Our target is the cell filamentation protein Fic from Aggregatibacter actinomycetemcomitans.

Here is the target sequence: MNTVNELKKVLDSKRPLDPVTTKSLQDDFMLRYNQASNAIEGNQLTLIETRVLLENGITAKGKPFKDHLDVINHREAINYLLDIVKAKESLQYRHY

And here is the starting minibinder: MSEKLEVLGLLFQISLLNLGLSEELRKKIYKEYGIEATDPDDIAKIMYDEAKKEGIDPDKVFKEFMDYLNQ

Structure prediction before any mutation:
Amino acid sequence: MNTVNELKKVLDSKRPLDPVTTKSLQDDFMLRYNQASNAIEGNQLTLIETRVLLENGITAKGKPFKDHLDVINHREAINYLLDIVKAKESLQYRHY
Amino acid sequence: MSEKLEVLGLLFQISLLNLGLSEELRKKIYKEYGIEATDPDDIAKIMYDEAKKEGIDPDKVFKEFMDYLNQ
């Protein structure tokens, strides 16, 4: 059995995931990919600072404003590809 | 997409699920692909770098594995 198929078997043993676990993993997958890709491109935000920005809209003291915009813009670009961002979800978050 | 990118994307998901790999499979991955990383943050960086080296948009690689996660 080739390596790819062995890895797929490991993942398939846990499927299907329940919707709550799936949503949590999607959010974690996005967070870690967004931060990792931005860090390689010179972004200074840590994983925690990136999480706080994306979840709460809170900026990190002493970090460039451009780095914050790049994180937000990158999420929106990925969400456009994923076709999952909705205006009412964004409006609901802003009101809290 | 290369076999190495496919392996990296699967490893990224396995690490997020906190799943274990057998010692034999872990050694096989290292021997065949040179991948030792088990931390999802490290795997994500390696996946991004590999996609760039292959001339593939890393965001499209990520999307493909996000879609796979939903299955």

Nothing here was measured: all structures and binding effects are computational predictions.

We begin with p.Tyr48Phe, in the binder's third helix, and this substitution undermines the predicted interaction. Tyrosine lies against the target's Tyr33, Ser37, Ile40 and Glu41, and hydrogen-bonds to that glutamate. Phenylalanine keeps the other neighbours but loses Glu41, so the missing hydroxyl is the likely cause. The starting design remains our template, the best design so far, on which each variant is built.

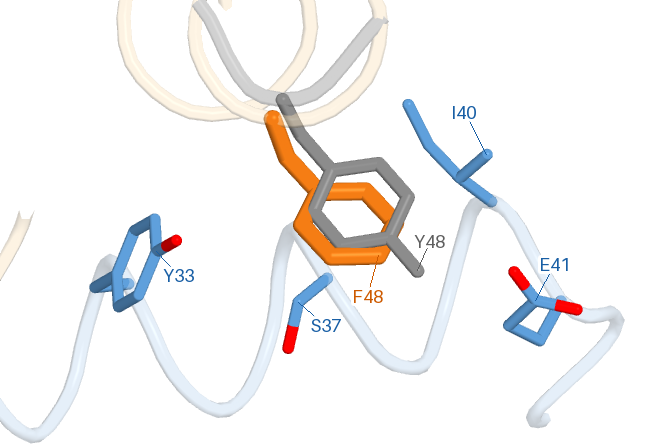
Here is p.Tyr48Phe, with the old side chain gray, the new one orange, and target Tyr33, Ser37, Ile40 and Glu41 blue. These views use one predicted model apiece and draw its polar contacts as dashes; only those that persist from model to model count as bonds in the text.

Variant p.Leu69Asp, in the fourth helix, is predicted to preserve affinity. Leucine rests on the target's Leu25 and Gln26, whereas aspartate only grazes its Thr22. Trading hydrophobic packing for a charge is often costly, so this spot may be fairly exposed to water. With no gain, we keep the template.

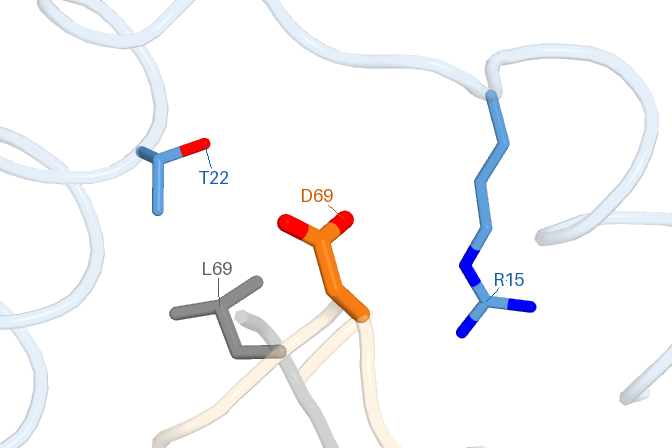
We see p.Leu69Asp near target Arg15 and Thr22, with the old binder overlaid on the new pose.

With p.Lys45Ala, in the third helix, predicted affinity stays flat. The long lysine reaches the target's Ala36 and Ile40, while alanine makes no lasting contact. That packing seems dispensable, and the template is unchanged.

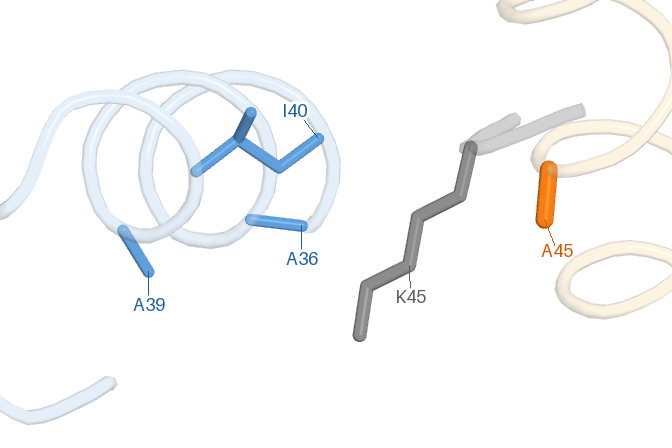
This is p.Lys45Ala beside target Ala36, Ala39 and Ile40.

Substitution p.Met66Phe, in the fourth helix, reinforces the modelled interaction. Both side chains touch the target's Gln26, Phe29 and Leu82, so the partners alone don't explain the gain. Perhaps a broad, rigid ring fits beside the target's aromatic Phe29 better than flexible methionine does. This variant becomes the template.

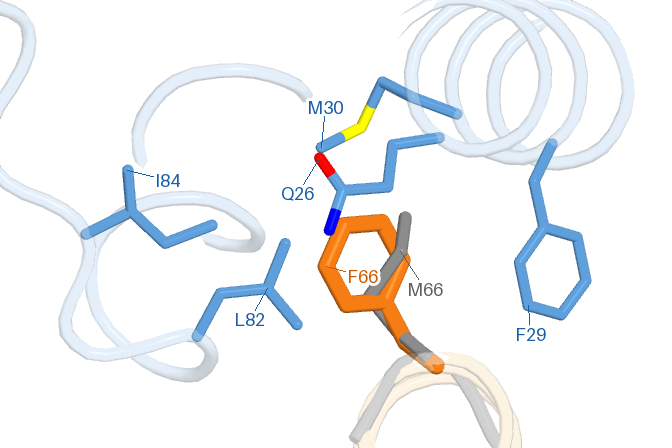
Target Gln26, Phe29, Met30, Leu82 and Ile84 are drawn around p.Met66Phe.

Variant p.Asp59Ile, earlier in that helix, is predicted to lower affinity. Aspartate hydrogen-bonds to the target's Tyr33 and His74, and its backbone also bonds to that tyrosine. Isoleucine gives up these bonds and leans on the target's His74, Ile78 and Leu81. The added hydrophobic contact apparently cannot repay the loss, so aspartate stays.

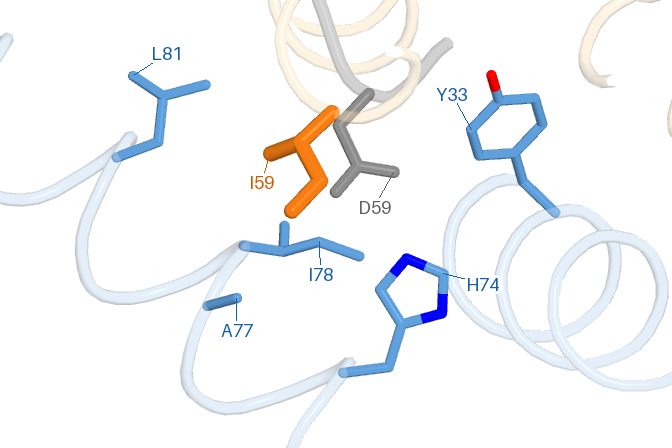
Here p.Asp59Ile appears with target Tyr33, His74, Ala77, Ile78 and Leu81.

For p.Glu6Lys, in the first helix, computed affinity holds level. Reversing the charge removes a salt bridge to the target's Lys8, while contact with its Val4 survives. Salt bridges open to water often contribute little, which may be the case here. We keep the template.

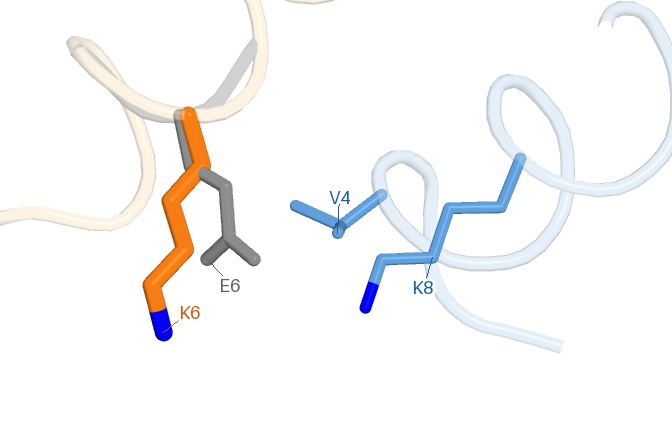
This view shows p.Glu6Lys with target Val4 and Lys8.

Together, p.Val7Ala and p.Asp41Thr strengthen the predicted interaction. In the first helix, valine sits against the target's Leu7, whereas alanine just brushes that residue and Val4. In the third, threonine replaces a salt bridge to the target's Arg32 with a hydrogen bond. Alanine might relieve crowding, or neutral threonine might be easier to bury, but we cannot separate their effects. Both enter the template.

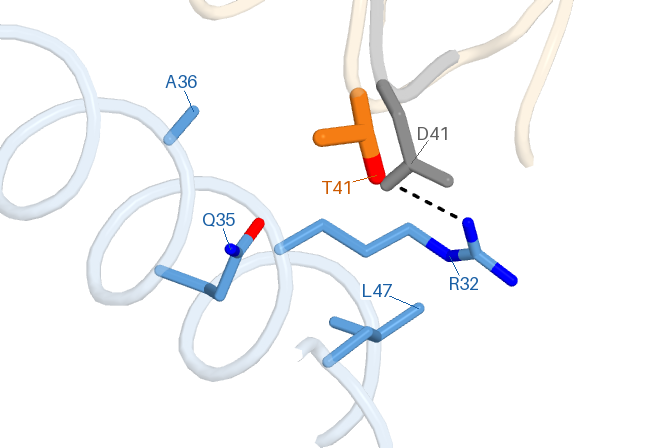
We see p.Asp41Thr among target Arg32, Gln35, Ala36 and Leu47.

The variant pairing p.Leu17Ile with p.Phe65His is predicted to enhance affinity. Isoleucine, in the first helix, keeps leucine's contact with the target's Leu25. Histidine, in the fourth, still presents a ring to the target's Phe29, though a more polar one. Elsewhere, binder Phe66 gains target Met30 while some other contacts lapse. A subtle improvement in fit is plausible, though neither substitution can claim it alone. Both are carried forward.

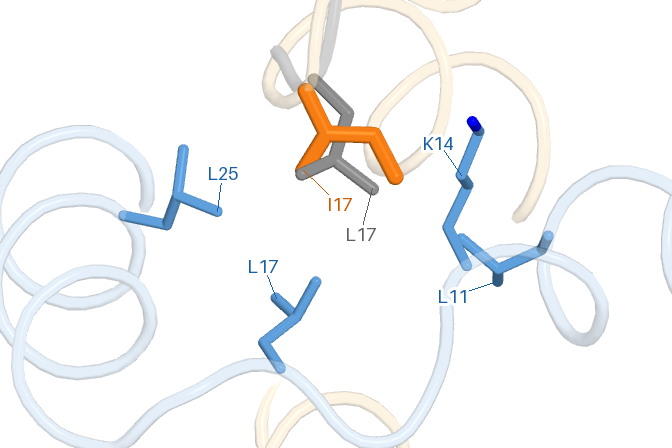
Here is p.Leu17Ile with target Leu11, Lys14, Leu17 and Leu25.

With p.Ala7Leu and p.Pro58Tyr, predicted affinity drops sharply. Leucine presses on the target's Thr3, Val4 and Leu7, where alanine hardly reached. Tyrosine, in the fourth helix, retains proline's backbone hydrogen bond to the target's Tyr33 and adds packing against that residue and His74. Yet binder Phe12, Gln13 and Thr41 each lose a partner, suggesting that extra bulk at one or both sites unseats the binder. Neither is kept.

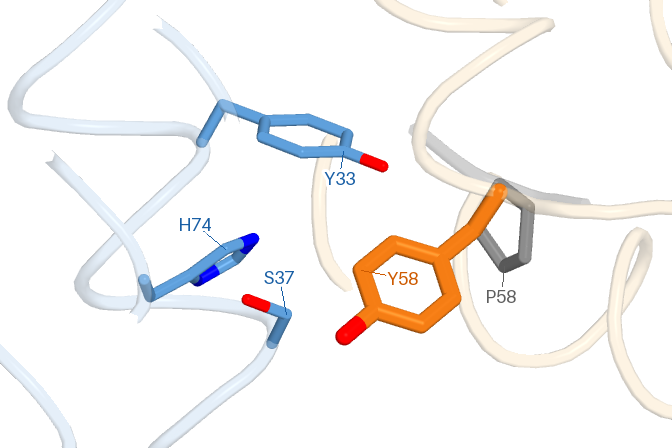
This is p.Pro58Tyr beside target Tyr33, Ser37 and His74.

Substitution p.Phe66Leu severely undermines the modelled interaction. Leucine still meets the target's Gln26, Phe29 and Leu82, but loses its Met30. Phenylalanine has now outperformed both methionine and leucine, so hydrophobicity alone seems insufficient, and the ring's size and flat shape probably matter. The template keeps its ring.

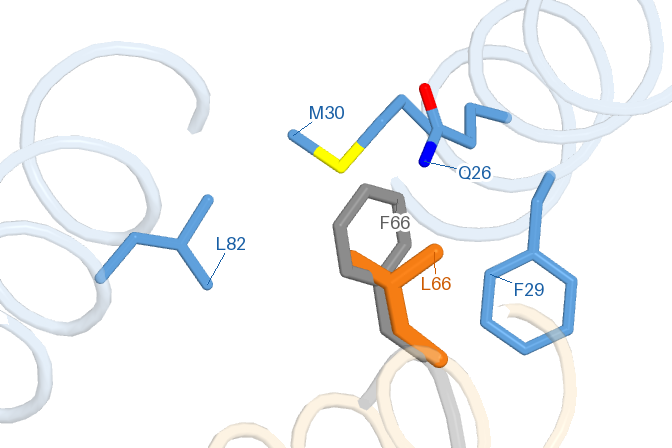
Target Gln26, Phe29, Met30 and Leu82 surround p.Phe66Leu.

The variant carrying p.Phe12Arg and p.Ile29Val is predicted to lower affinity greatly. In the first helix, phenylalanine spans the target's Phe29, Arg32 and Tyr33. Arginine holds only Phe29, adding a hydrogen bond to its backbone, and may be repelled by the target's Arg32. Valine, in the second helix, preserves contact with the target's Leu7. Arginine is thus the likelier culprit, though it isn't tested alone. We drop both.

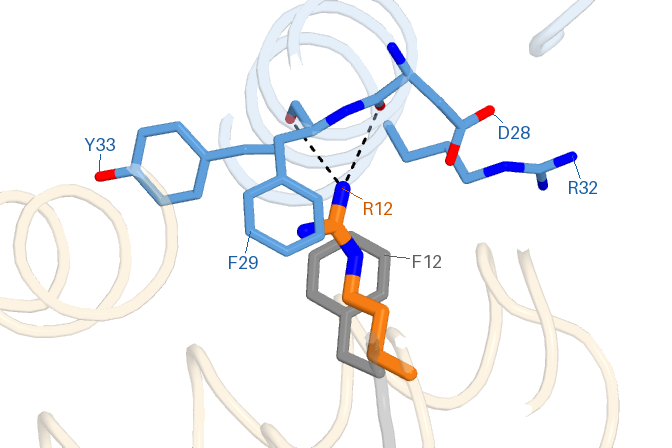
We see p.Phe12Arg with target Asp28, Phe29, Arg32 and Tyr33.

For p.Gly20Thr, expected affinity is essentially flat. This glycine, in the loop after the first helix, only skims the target's Val10, and threonine finds no steady partner. The position seems peripheral, and the template stands.

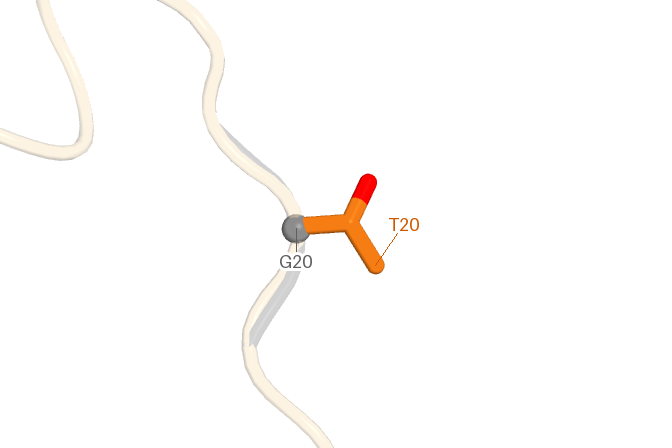
Here p.Gly20Thr appears with no target residue near enough to draw.

Combining p.Ile14Val and p.Leu16Val leaves the predicted interaction largely undisturbed. Both shorten side chains in the first helix. Position 14 loses the target's Leu7 and Val10 but keeps Leu11, and position 16 loses the target's Asp28 but keeps Phe29. Binder Leu10 and Leu19 pick up hydrophobic contacts, which may compensate. Neither substitution is adopted.

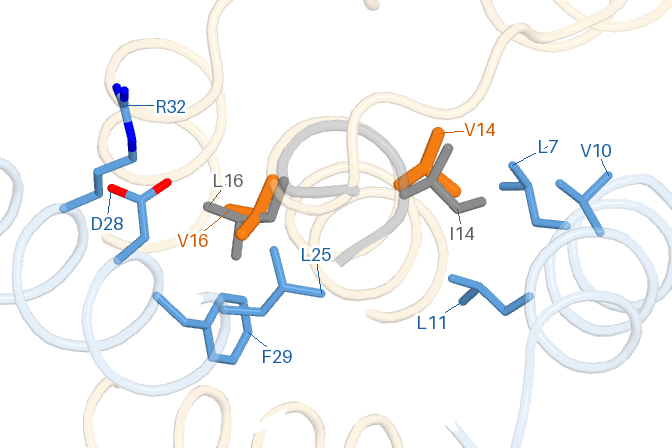
This view shows p.Ile14Val and p.Leu16Val with target Leu7, Val10, Leu11, Leu25, Asp28, Phe29 and Arg32.

The variant with p.Lys28Glu and p.Phe66Ala is computed to bind far more weakly. In the second helix, lysine forms a salt bridge with the target's Glu6 and a hydrogen bond to its Met1 backbone; glutamate merely touches Met1. Alanine keeps the target's Phe29 but abandons its Gln26, Met30 and Leu82. Losing the ring probably hurts, as it did with leucine, and the charge reversal may add to the cost. The template stays.

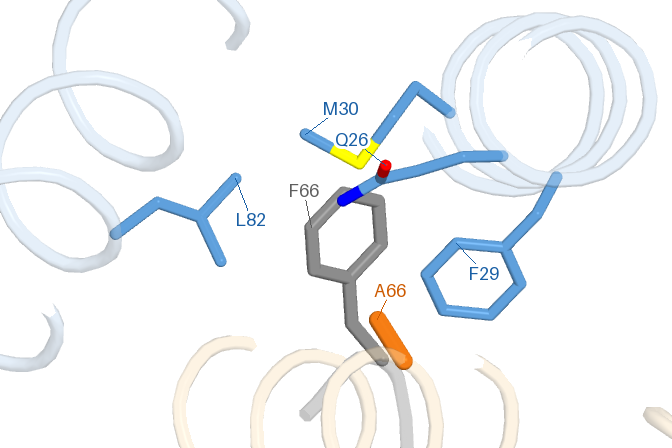
Here is p.Phe66Ala among target Gln26, Phe29, Met30 and Leu82.

With p.Phe12Arg and p.Tyr48Phe, predicted affinity falls steeply. The complex cannot be modelled reliably, so we have no new contacts to read. In the template, both original rings touch the target's Tyr33, and the tyrosine bonds to its Glu41. Each substitution has already appeared in a poorer variant, so both may contribute. We keep neither.

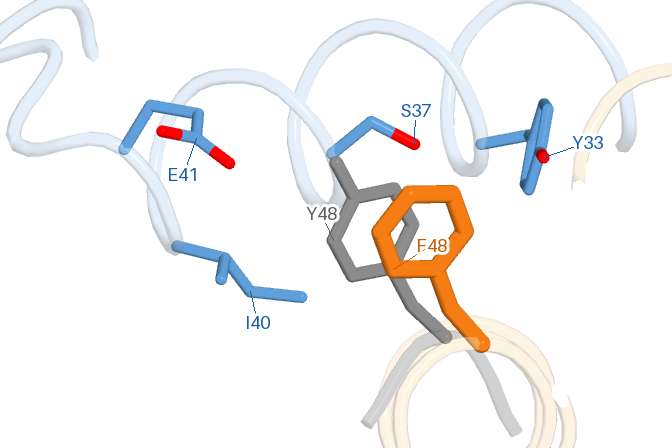
Target Tyr33, Ser37, Ile40 and Glu41 are drawn with p.Tyr48Phe.

Substitution p.Thr41Tyr greatly weakens the predicted interaction. The template's threonine hydrogen-bonds to the target's Arg32 and nestles against its Ala36. Tyrosine may be too large for a site that accommodates aspartate and threonine, but this variant's placement is too uncertain to confirm that. Threonine remains.

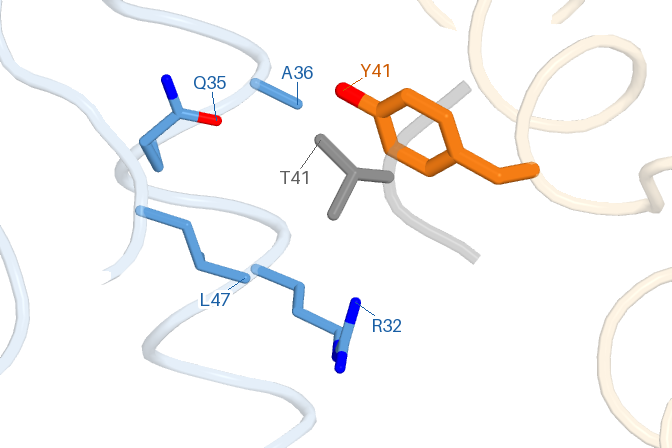
We see p.Thr41Tyr overlaid on the earlier design's pose, near target Arg32, Gln35, Ala36 and Leu47.

The variant joining p.Ile14Val and p.Ile29Thr is predicted to lower affinity. Valine again retains only the target's Leu11. Threonine trades the target's Leu7 for its Thr3, and binder Lys28 loses its hydrogen bond to target Met1. Since p.Ile14Val was tolerated in another pairing, the polar threonine may be responsible, or the trouble may be withdrawing both side chains from target Leu7 at once. Neither is carried forward.

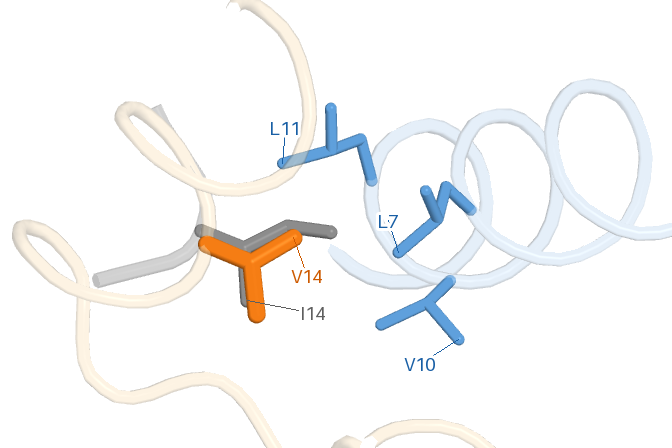
This is p.Ile14Val beside target Leu7, Val10 and Leu11.

Our best design therefore carries p.Val7Ala, p.Leu17Ile, p.Asp41Thr, p.Phe65His and p.Met66Phe. It is predicted to bind far better than the start, and its interface is modelled with confidence.

Here is its sequence: MSEKLEALGLLFQISLINLGLSEELRKKIYKEYGIEATDPTDIAKIMYDEAKKEGIDPDKVFKEHFDYLNQ

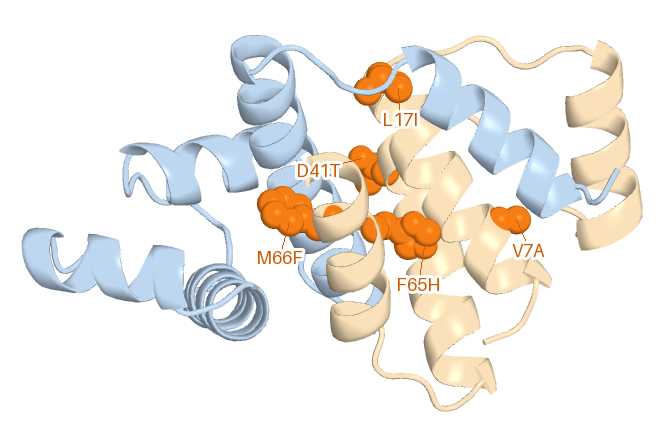
The whole final complex shows the target in pale blue, the binder in pale orange, and side chains changed from the start as orange spheres.

So what does this target want? Most clearly, the predictions favor phenylalanine at binder position 66, against the target's Gln26, Phe29, Met30 and Leu82. They also favor specific hydrogen bonds, from binder Tyr48 to target Glu41 and from binder Asp59 to target Tyr33 and His74, and a compact polar residue such as threonine at position 41, facing target Arg32.

With less certainty, because the evidence comes from paired substitutions, they favor a binder with aromatic Phe12, small Ala7, Ile17 together with His65, and hydrophobic cover for the target's Leu7 from positions 14 and 29. Binder positions 6, 20, 45 and 69 tolerate the substitutions tried.

The predictions argue against shrinking the ring at 66, removing the hydrogen bonds at 48 or 59, or putting a large ring at 41. More tentatively, they discourage positive charge at 12, negative charge at 28, and added bulk at 7 and 58.